The site on PagP, a lipid IV(A) palmitoyltransferase from Aquitalea, posed a problem of polar chemistry. It was rich in carboxylates, which cost energy to strip of water unless a binder supplies hydrogen bonds or positive charge in return.

The target sequence: MSAYTRFTTTLVLGSALSCLLSSPARADSWLETASNEVQHVWNDGTLDAYLPLNTYHMRWAYTKEKIAEFNENPWGFGLGRSLRDDNDNWHALYAMAFLDSHKKVEPIAGYAYTHPFVRLGEWRAEIGYTAFITSRTDTLHSFPFPGVLPLVGISYGNLTINSTYIPGGKGNGNVLFTFAHYHF

The starting nanobody: QVQLQQSGGGLVQAGGSLRLSCAASGRTFGIPRVGWFRQAPGKEREFVGGIYRSGRYTTYADSVRGRFTISRDDAKATVYLQMNSLKPEDTAVYYCATRDGSETNLKAPGPDIWGQGTQVTVSS

Here is the predicted structure of the unmutated complex.
């Protein structure tokens, strides 16, 4: 099970990165665009703080005995910088560390982008993605690996709760990770 | 605390150029963005463009993209609007504006600190 979980997760995450590097001319344009975006968020954004809230293992994907072994309280903390553009899209750079499903420390750093598809006063419903690098003790002997995951969220003013779904098969993945962040 | 003092403007023929200035004074630390807005007679105030704190990133309304350029001079605490290839429909009162705090979206919520306004008139 853990070997299958590592193998499946690595293949999915690695494939997304390989597609981004397949065209040299477009890779140069992508790298320039990515560098400009990172510099924009870093220099023009302001501070965020992050708090992991919950790791939910889908009950249809695991036995009760397996769920009882998992840690669903991802104690941790993160910091970052973010900004809102003229269309109210959220652009962020972040770093976070939290306890994974096996109470091991998982550091993560990355970029996030969300679009508000619903706006009601100070409320937003948002959808987007995060592209990141993380390290897990059960994957590649803690060697860092890339990933891309979807994000959804609800915000009120400067407070946001996001969730992401980590897909998987039998005995791996199928986890909903929920976290909060506050924009100072 | 932050005050914006505008200068420049006036009458110019179509196809001409003007440069507007917006000097910030008082406590300017932490202002993440300065924007330019305009209001033509009988119309609502509209966003023209903005520049972020680093000075490296600018955005423009479609109606002025390619003709207007926003820049800043940190030593003078001044933001400029260079207006080229002016058209009669650019005739308006121009305002520089910002929002105190960390907000970078000047369209919603809008600015809370405004310059006094500068008339620009483009004759045909």
């Amino acid at each position: 099970m853990s070997a299958y979980t590592r193998f499946t997760t690595t293949l999915v995450l690695g494939s997304a990165l390989s597609c981004l590097l397949s065209s040299p001319a477009r890779a140069d344009s992508w790298l320039e665009t990515a560098s400009n975006e990172v510099q924009h968020v870093w220099n023009d954004g302001t501070l965020d703080a992050y708090l992991p809230l919950n790791t939910y293992h889908m009950r249809w994907a695991y036995t009760k005995e397996k769920i009882a072994e998992f840690n669903e309280n991802p104690w941790g903390f993160g910091l970052g910088r973010s900004l809102r553009d003229d269309n109210d899209n959220w652009h962020a750079l972040y770093a976070m560390a939290f306890l994974d499903s096996h109470k091991k420390v998982e550091p993560i750093a990355g970029y996030a982008y969300t679009h508000p598809f619903v706006r009601l006063g100070e409320w937003r419903a948002e959808i987007g993605y995060t592209a990141f690098i993380t390290s897990r003790t059960d994957t590649l002997h803690s060697f860092p690996f890339p990933g891309v995951l979807p994000l959804v969220g609800i915000s009120y003013g400067n407070l946001t709760i996001n969730s992401t779904y980590i897909p998987g098969g039998k005995g791996n993945g199928n986890v909903l990770f929920t976290f909060a962040h506050y924009h100072f | 605390q932050v005050q914006l003092q505008q200068s420049g403007g006036g009458l110019v023929q179509a196809g001409g150029s003007l440069r507007l200035s917006c000097a910030a004074s008082g406590r300017t630390f932490g202002i993440p963005r300065v924007g330019w807005f305009r209001q033509a007679p009988g119309k609502e105030r509209e966003f023209v463009g903005g520049i972020y704190r680093s000075g490296r990133y600018t955005t423009y309304a479609d109606s002025v993209r390619g003709r207007f350029t926003i820049s800043r001079d940190d030593a003078k605490a001044t933001v400029y609007l260079q207006m080229n290839s002016l058209k009669p429909e650019d005739t308006a009162v121009y305002y520089c504006a910002t929002r105190d705090g960390s907000e970078t979206n000047l369209k919603a919520p809008g600015p809370d600190i405004w310059g006094q306004g500068t008339q620009v008139t483009v004759s045909s």

Numbering is sequential along each chain, not an antibody scheme. All structures and outcomes here were model predictions, and none was tested experimentally.

Initially, the binder's CDR2 lay against a target helix bearing Asn36, Gln39, His40 and Asp44. Its CDR3 reached target Thr46, Phe184 and the stretch from Leu83 to Asp88, while Arg33 of CDR1 formed a salt bridge with target Asp86. Every change below was made to the binder.

## Candidate 1

Were the binder to take on Arg53Ser, Ser102Lys and Thr104Ser, the predicted result would be a loss of binding. Ser53 gained a hydrogen bond to target Asp44, but Lys102 left target Thr46 and moved its backbone hydrogen bond from Phe184 to His183. Ser104, lacking threonine's methyl, stopped packing on target Leu83. The lost packing may have outweighed the new bond.

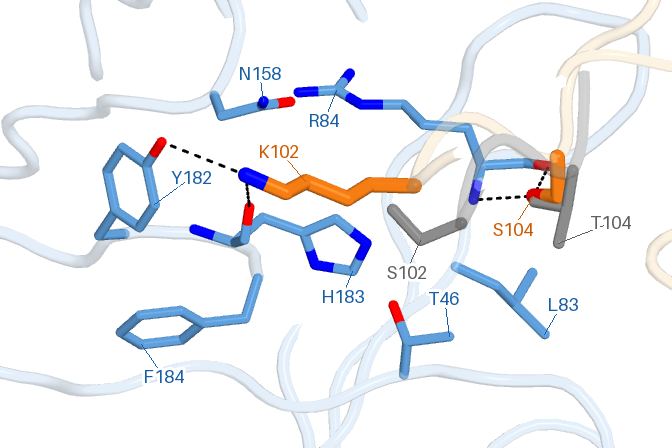
Ser102Lys and Thr104Ser near target Thr46, Leu83, His183 and Phe184, with old side chains gray, new ones orange and target residues blue. Only one of the repeated predictions is pictured each time, with dashes for its possible hydrogen bonds; only those that persist from model to model count as bonds in the text.

## Candidate 2

Relative to the running best, still the starting design, Arg53Lys with Arg56Ser seemed to leave predicted complex formation about unaffected. Lys53 packed on target Asp44 and hydrogen-bonded to the Gly45 backbone, though near the like-charged Arg81. Ser56 lost arginine's hydrogen bond to target Gln39. Gains and losses may have cancelled, and neither change was kept.

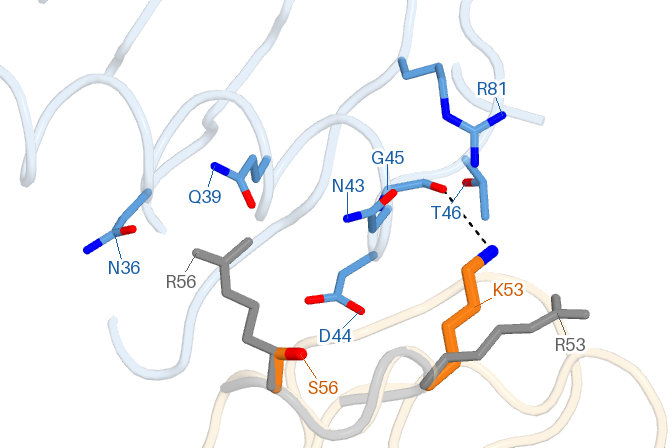
Arg53Lys and Arg56Ser near target Gln39, Asp44, Gly45 and Arg81.

## Candidate 3

The predicted effect of Gly30Ser, Pro32Tyr and Val34Ile on binding was an improvement. None of these CDR1 positions had made steady contact before, and only Tyr32 did afterwards, packing on target Thr46. That added surface was a plausible cause, although the other changes could have shaped the loop. All three were carried forward.

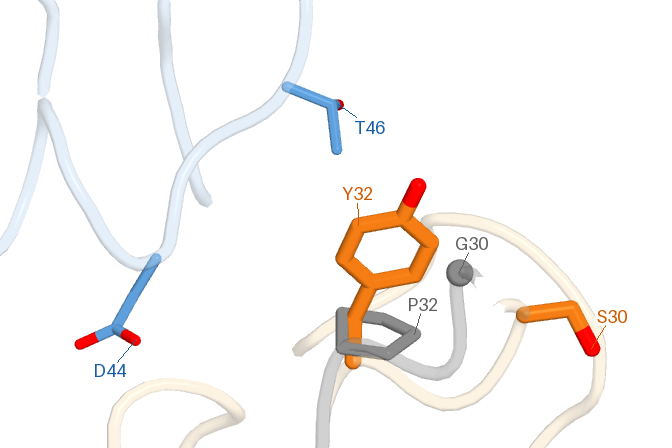
Pro32Tyr and Gly30Ser near target Asp44 and Thr46.

## Candidate 4

With Tyr52Leu and Tyr57Leu, the modelled complex seemed far more loosely bound. Both CDR2 tyrosines had rested on target His40, and Tyr52 also on Asp44. The variant could not be placed reliably, perhaps because leucine offers neither a flat ring nor a hydroxyl to this polar helix.

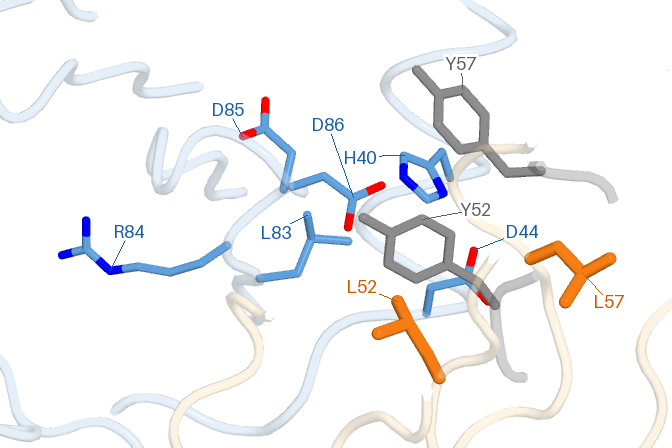
Tyr52Leu and Tyr57Leu near target His40 and Asp44.

## Candidate 5

Incorporating Arg53Lys and Asp112Leu was predicted to boost affinity. Lys53 only grazed target Asp44, as arginine had, and position 112 made no steady contact either way. Elsewhere, binder Asn105 gained packing on target Arg84, and binder Lys107 a hydrogen bond to the Asp86 backbone. Removing a negative charge may have suited the acidic site or resettled CDR3, but the changed residues' own contacts gave no explanation. This became the running best.

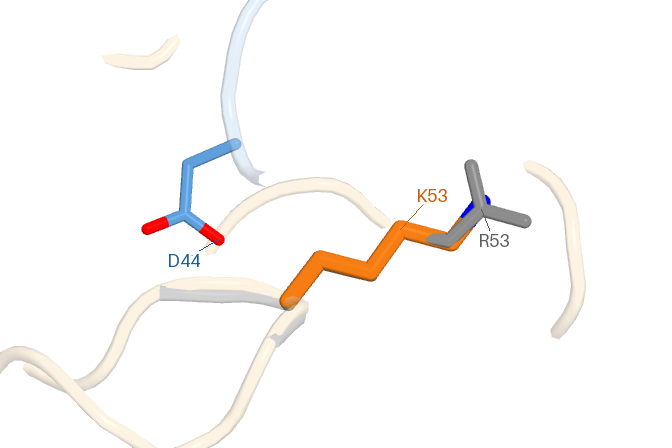
Arg53Lys beside target Asp44.

## Candidate 6

Were the binder to adopt Tyr52Trp, Tyr57Gln and Ser102Leu, the expected result would be a large loss of binding. Trp52 extended its packing to target Leu83 and Asp85, but Gln57 and Leu102 lost hydrogen bonds to the target backbone at Asn36 and Phe184, respectively. Binder Phe47 and Asn105 also shed contacts. Extra bulk apparently could not compensate.

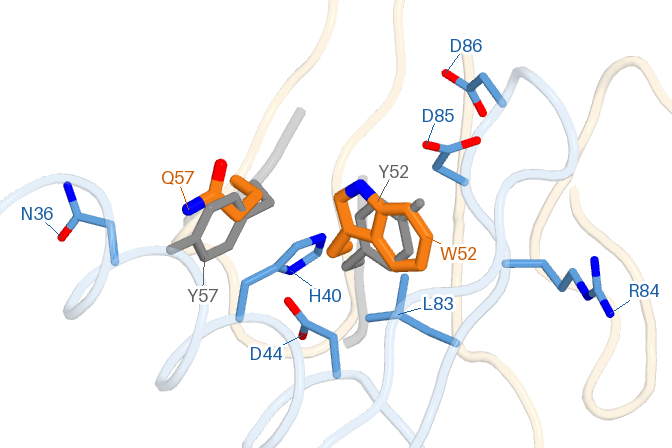
Tyr52Trp and Tyr57Gln near target Asn36, His40, Leu83 and Asp85.

## Candidate 7

Relative to the running best, Thr58Ser, Ser102Leu and Asn105Arg seemed to strongly disfavor complex formation in the model. Arg105 turned a hydrogen bond with target Asp88 into a salt bridge, but stopped packing on Asp85 and Asp86 and approached the positive Arg124. Leu102 again lacked the bond to target Phe184, and position 58 stayed out of contact. The salt bridge may have cost more than it returned.

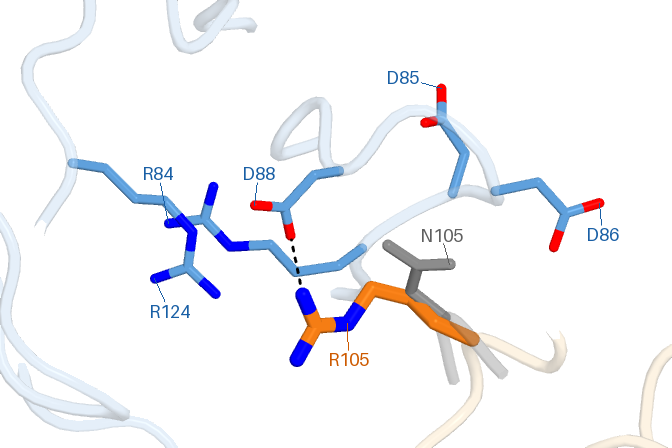
Asn105Arg among target Asp85, Asp86, Asp88 and Arg124.

## Candidate 8

The computed effect of Ser54Asp and Glu103Arg on binding was a large reduction. No dependable pose emerged. Ser54 had hydrogen-bonded to target Asp44 through both side chain and backbone, and aspartate would probably be repelled there. Arg103 might have relieved glutamate's clash with target Asp88, but risked another with Arg84.

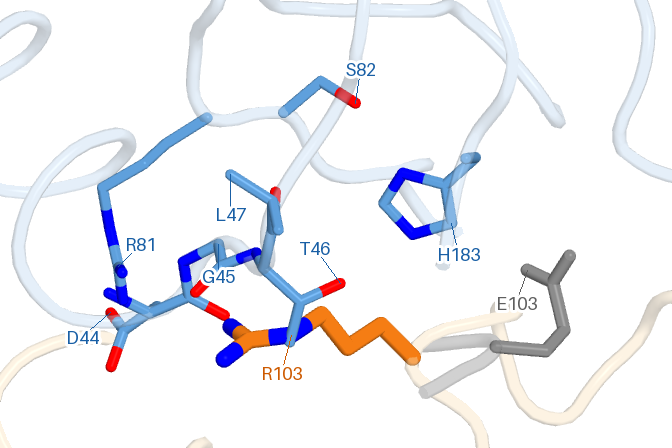
Glu103Arg, laid onto the earlier design's pose, with target Asp44, Thr46, Arg81 and His183.

## Candidate 9

With Ser54Asp, Glu103Tyr and Asn105Leu, the predicted complex seemed much more loosely bound. Asp54 lost both bonds to target Asp44, and Leu105 could not hydrogen-bond to Asp88. The pose shifted: Tyr103 found hydrogen bonds to target Arg84, Trp90 and Asn158, but the salt bridge from binder Arg33 to Asp86 disappeared. The new contacts apparently did not replace the old anchors.

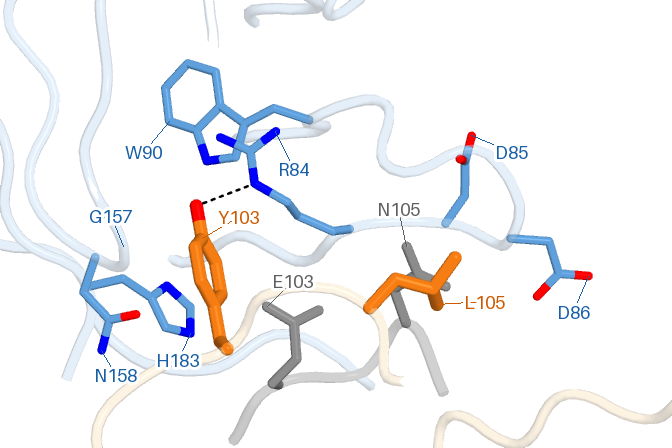
Glu103Tyr and Asn105Leu near target Arg84, Asp86, Trp90 and Asn158.

## Candidate 10

Incorporating Tyr57Leu and Ser102Ala was expected to reduce affinity sharply. Leu57 lost hold of target Asn36 and His40, while Ala102 left Thr46 and merely brushed Phe184. Binder Arg56 and Thr59 gave up hydrogen bonds too, despite some new packing nearby. Both changes removed a hydroxyl, suggesting that these positions needed polar groups as well as fit.

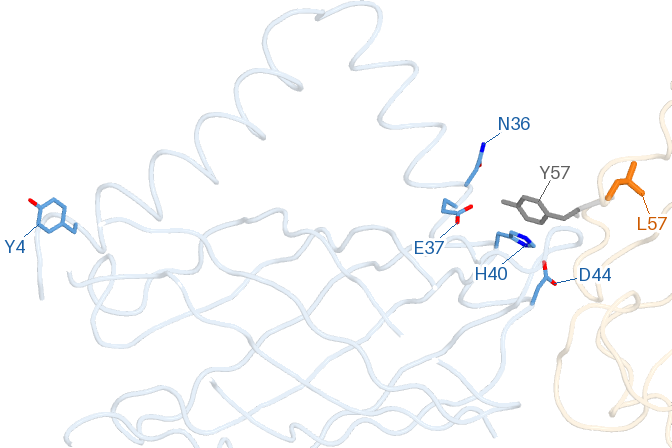
Tyr57Leu near target Asn36 and His40.

## Candidate 11

Were the binder to take on Glu103Tyr and Lys107Arg, predicted binding would be essentially unchanged. Tyr103 replaced a like-charge clash with hydrogen bonds to target Asp88 and Arg124. Arg107 traded the bond to the target Asp86 backbone for one to Asn87, and binder Asn105 stopped packing on Arg84. These effects may have balanced, and the running best stood.

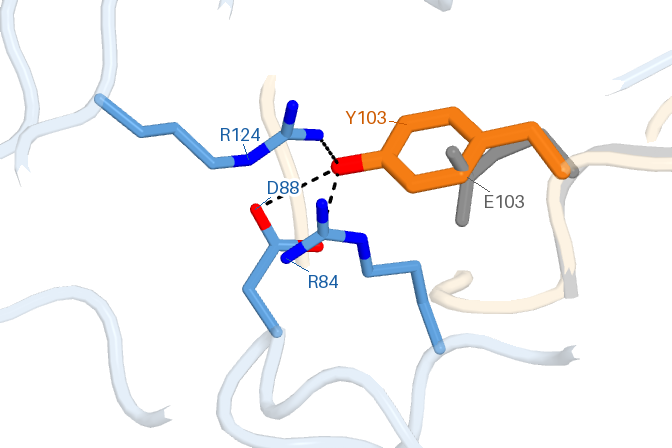
Glu103Tyr among target Arg84, Asp88 and Arg124.

## Candidate 12

Relative to the running best, Arg33Tyr, Tyr52Asn and Tyr57Lys were predicted to disfavor complex formation heavily. The variant had no convincing pose. It lacked both the charge that paired with target Asp86 and the two rings on His40, so the cost could not be apportioned.

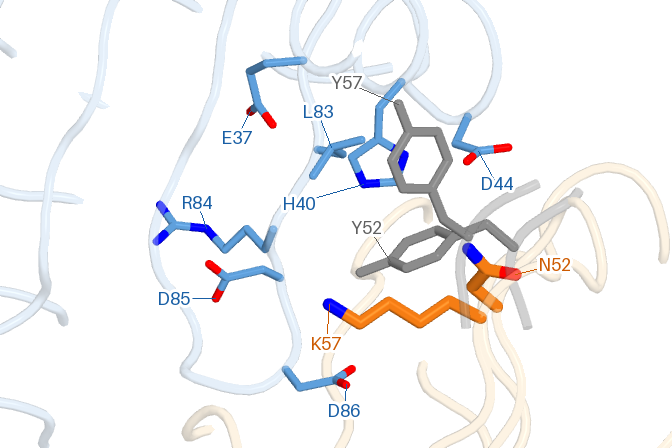
Tyr52Asn and Tyr57Lys near target His40, Asp44 and Asp86.

## Candidate 13

The modelled effect of Arg33Tyr, Tyr57Gln and Thr104Leu on binding was a steep reduction. Tyr33 offered target Asp86 a hydrogen bond in place of a salt bridge. Gln57 still touched target His40 but missed the Asn36 backbone, and Leu104 lost the bond to the Arg84 backbone. Binder Asn105 also let go of Asp88. These polar losses probably added up.

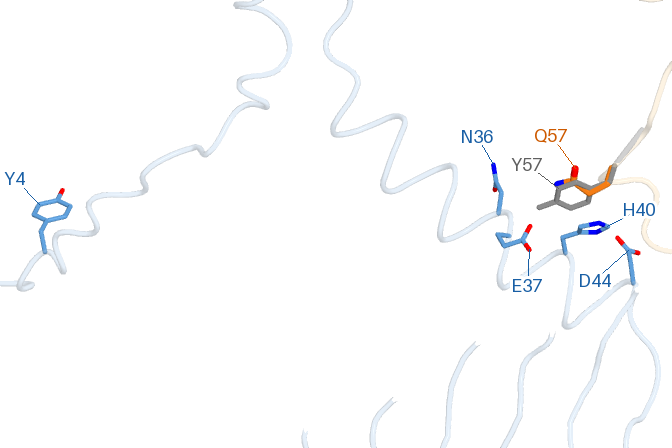
Tyr57Gln near target Asn36 and His40.

## Candidate 14

With Tyr52Val, Ser102Thr and Lys107Glu, the computed complex seemed far more loosely bound. Its pose was uncertain. Valine removed a ring from target His40 and Asp44, and glutamate put negative charge where lysine had met Asp86. Either could have mattered, leaving the milder Ser102Thr impossible to judge.

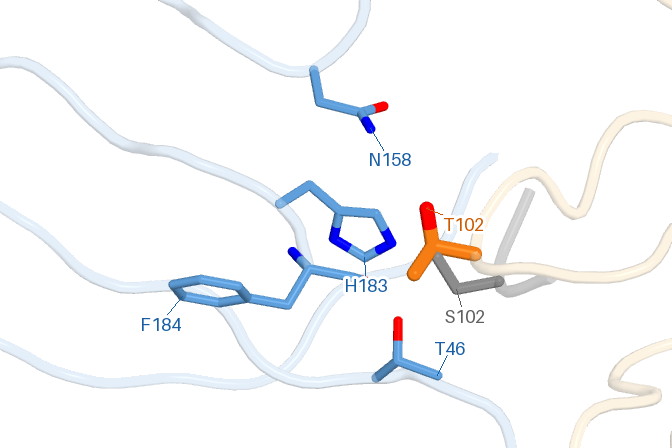
Ser102Thr, laid onto the earlier design's pose, near target Thr46 and Phe184.

## Candidate 15

Incorporating Ser54Ala and Pro109Tyr was predicted to reduce affinity greatly. No reliable pose was found. Alanine lacked the hydroxyl that bonded to target Asp44. Pro109 had only skimmed target Gly121, but its rigid ring may have helped shape CDR3.

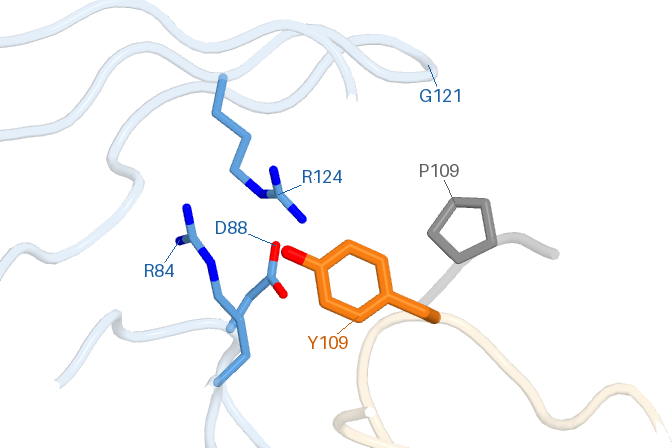
Pro109Tyr, laid onto the earlier design's pose, near target Arg84, Asp88, Gly121 and Arg124.

## What the predictions favored

The best design was candidate 5, carrying Gly30Ser, Pro32Tyr, Val34Ile, Arg53Lys and Asp112Leu. It had a confidently modelled interface and was predicted to bind far better than the start.

Its sequence: QVQLQQSGGGLVQAGGSLRLSCAASGRTFSIYRIGWFRQAPGKEREFVGGIYKSGRYTTYADSVRGRFTISRDDAKATVYLQMNSLKPEDTAVYYCATRDGSETNLKAPGPLIWGQGTQVTVSS

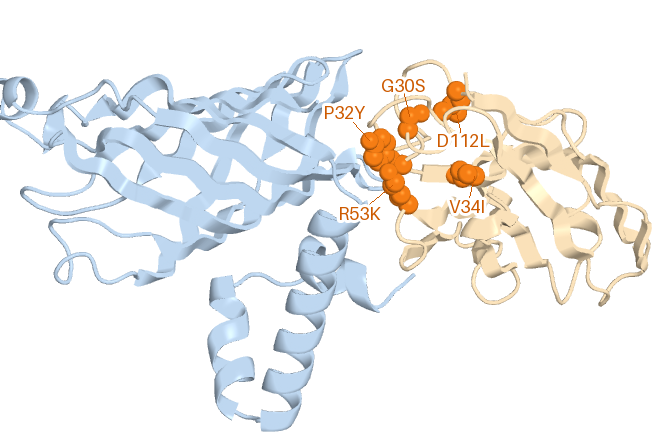
The final complex, with the target pale blue, the binder pale orange and side chains that differ from the start as orange spheres.

No change was tested alone, so these preferences were inferred from combinations. The predictions favored tyrosines at binder positions 52 and 57 against target His40, with Tyr32 adding packing on Thr46. They favored small hydroxyl side chains at binder 54, 102 and 104, facing target Asp44, the Phe184 backbone and the Arg84 backbone, respectively. Around target Asp86 and Asp88, they favored the binder's positive Arg33 and Lys107 and its compact, neutral Asn105, supported by Phe47 and Thr59.

Binder positions 53, 56 and 103 appeared more tolerant, as did arginine at 107. The predictions argued against replacing either CDR2 tyrosine, placing carboxylates opposite target Asp44 or Asp86, and trading established hydrogen bonds for hydrophobic bulk.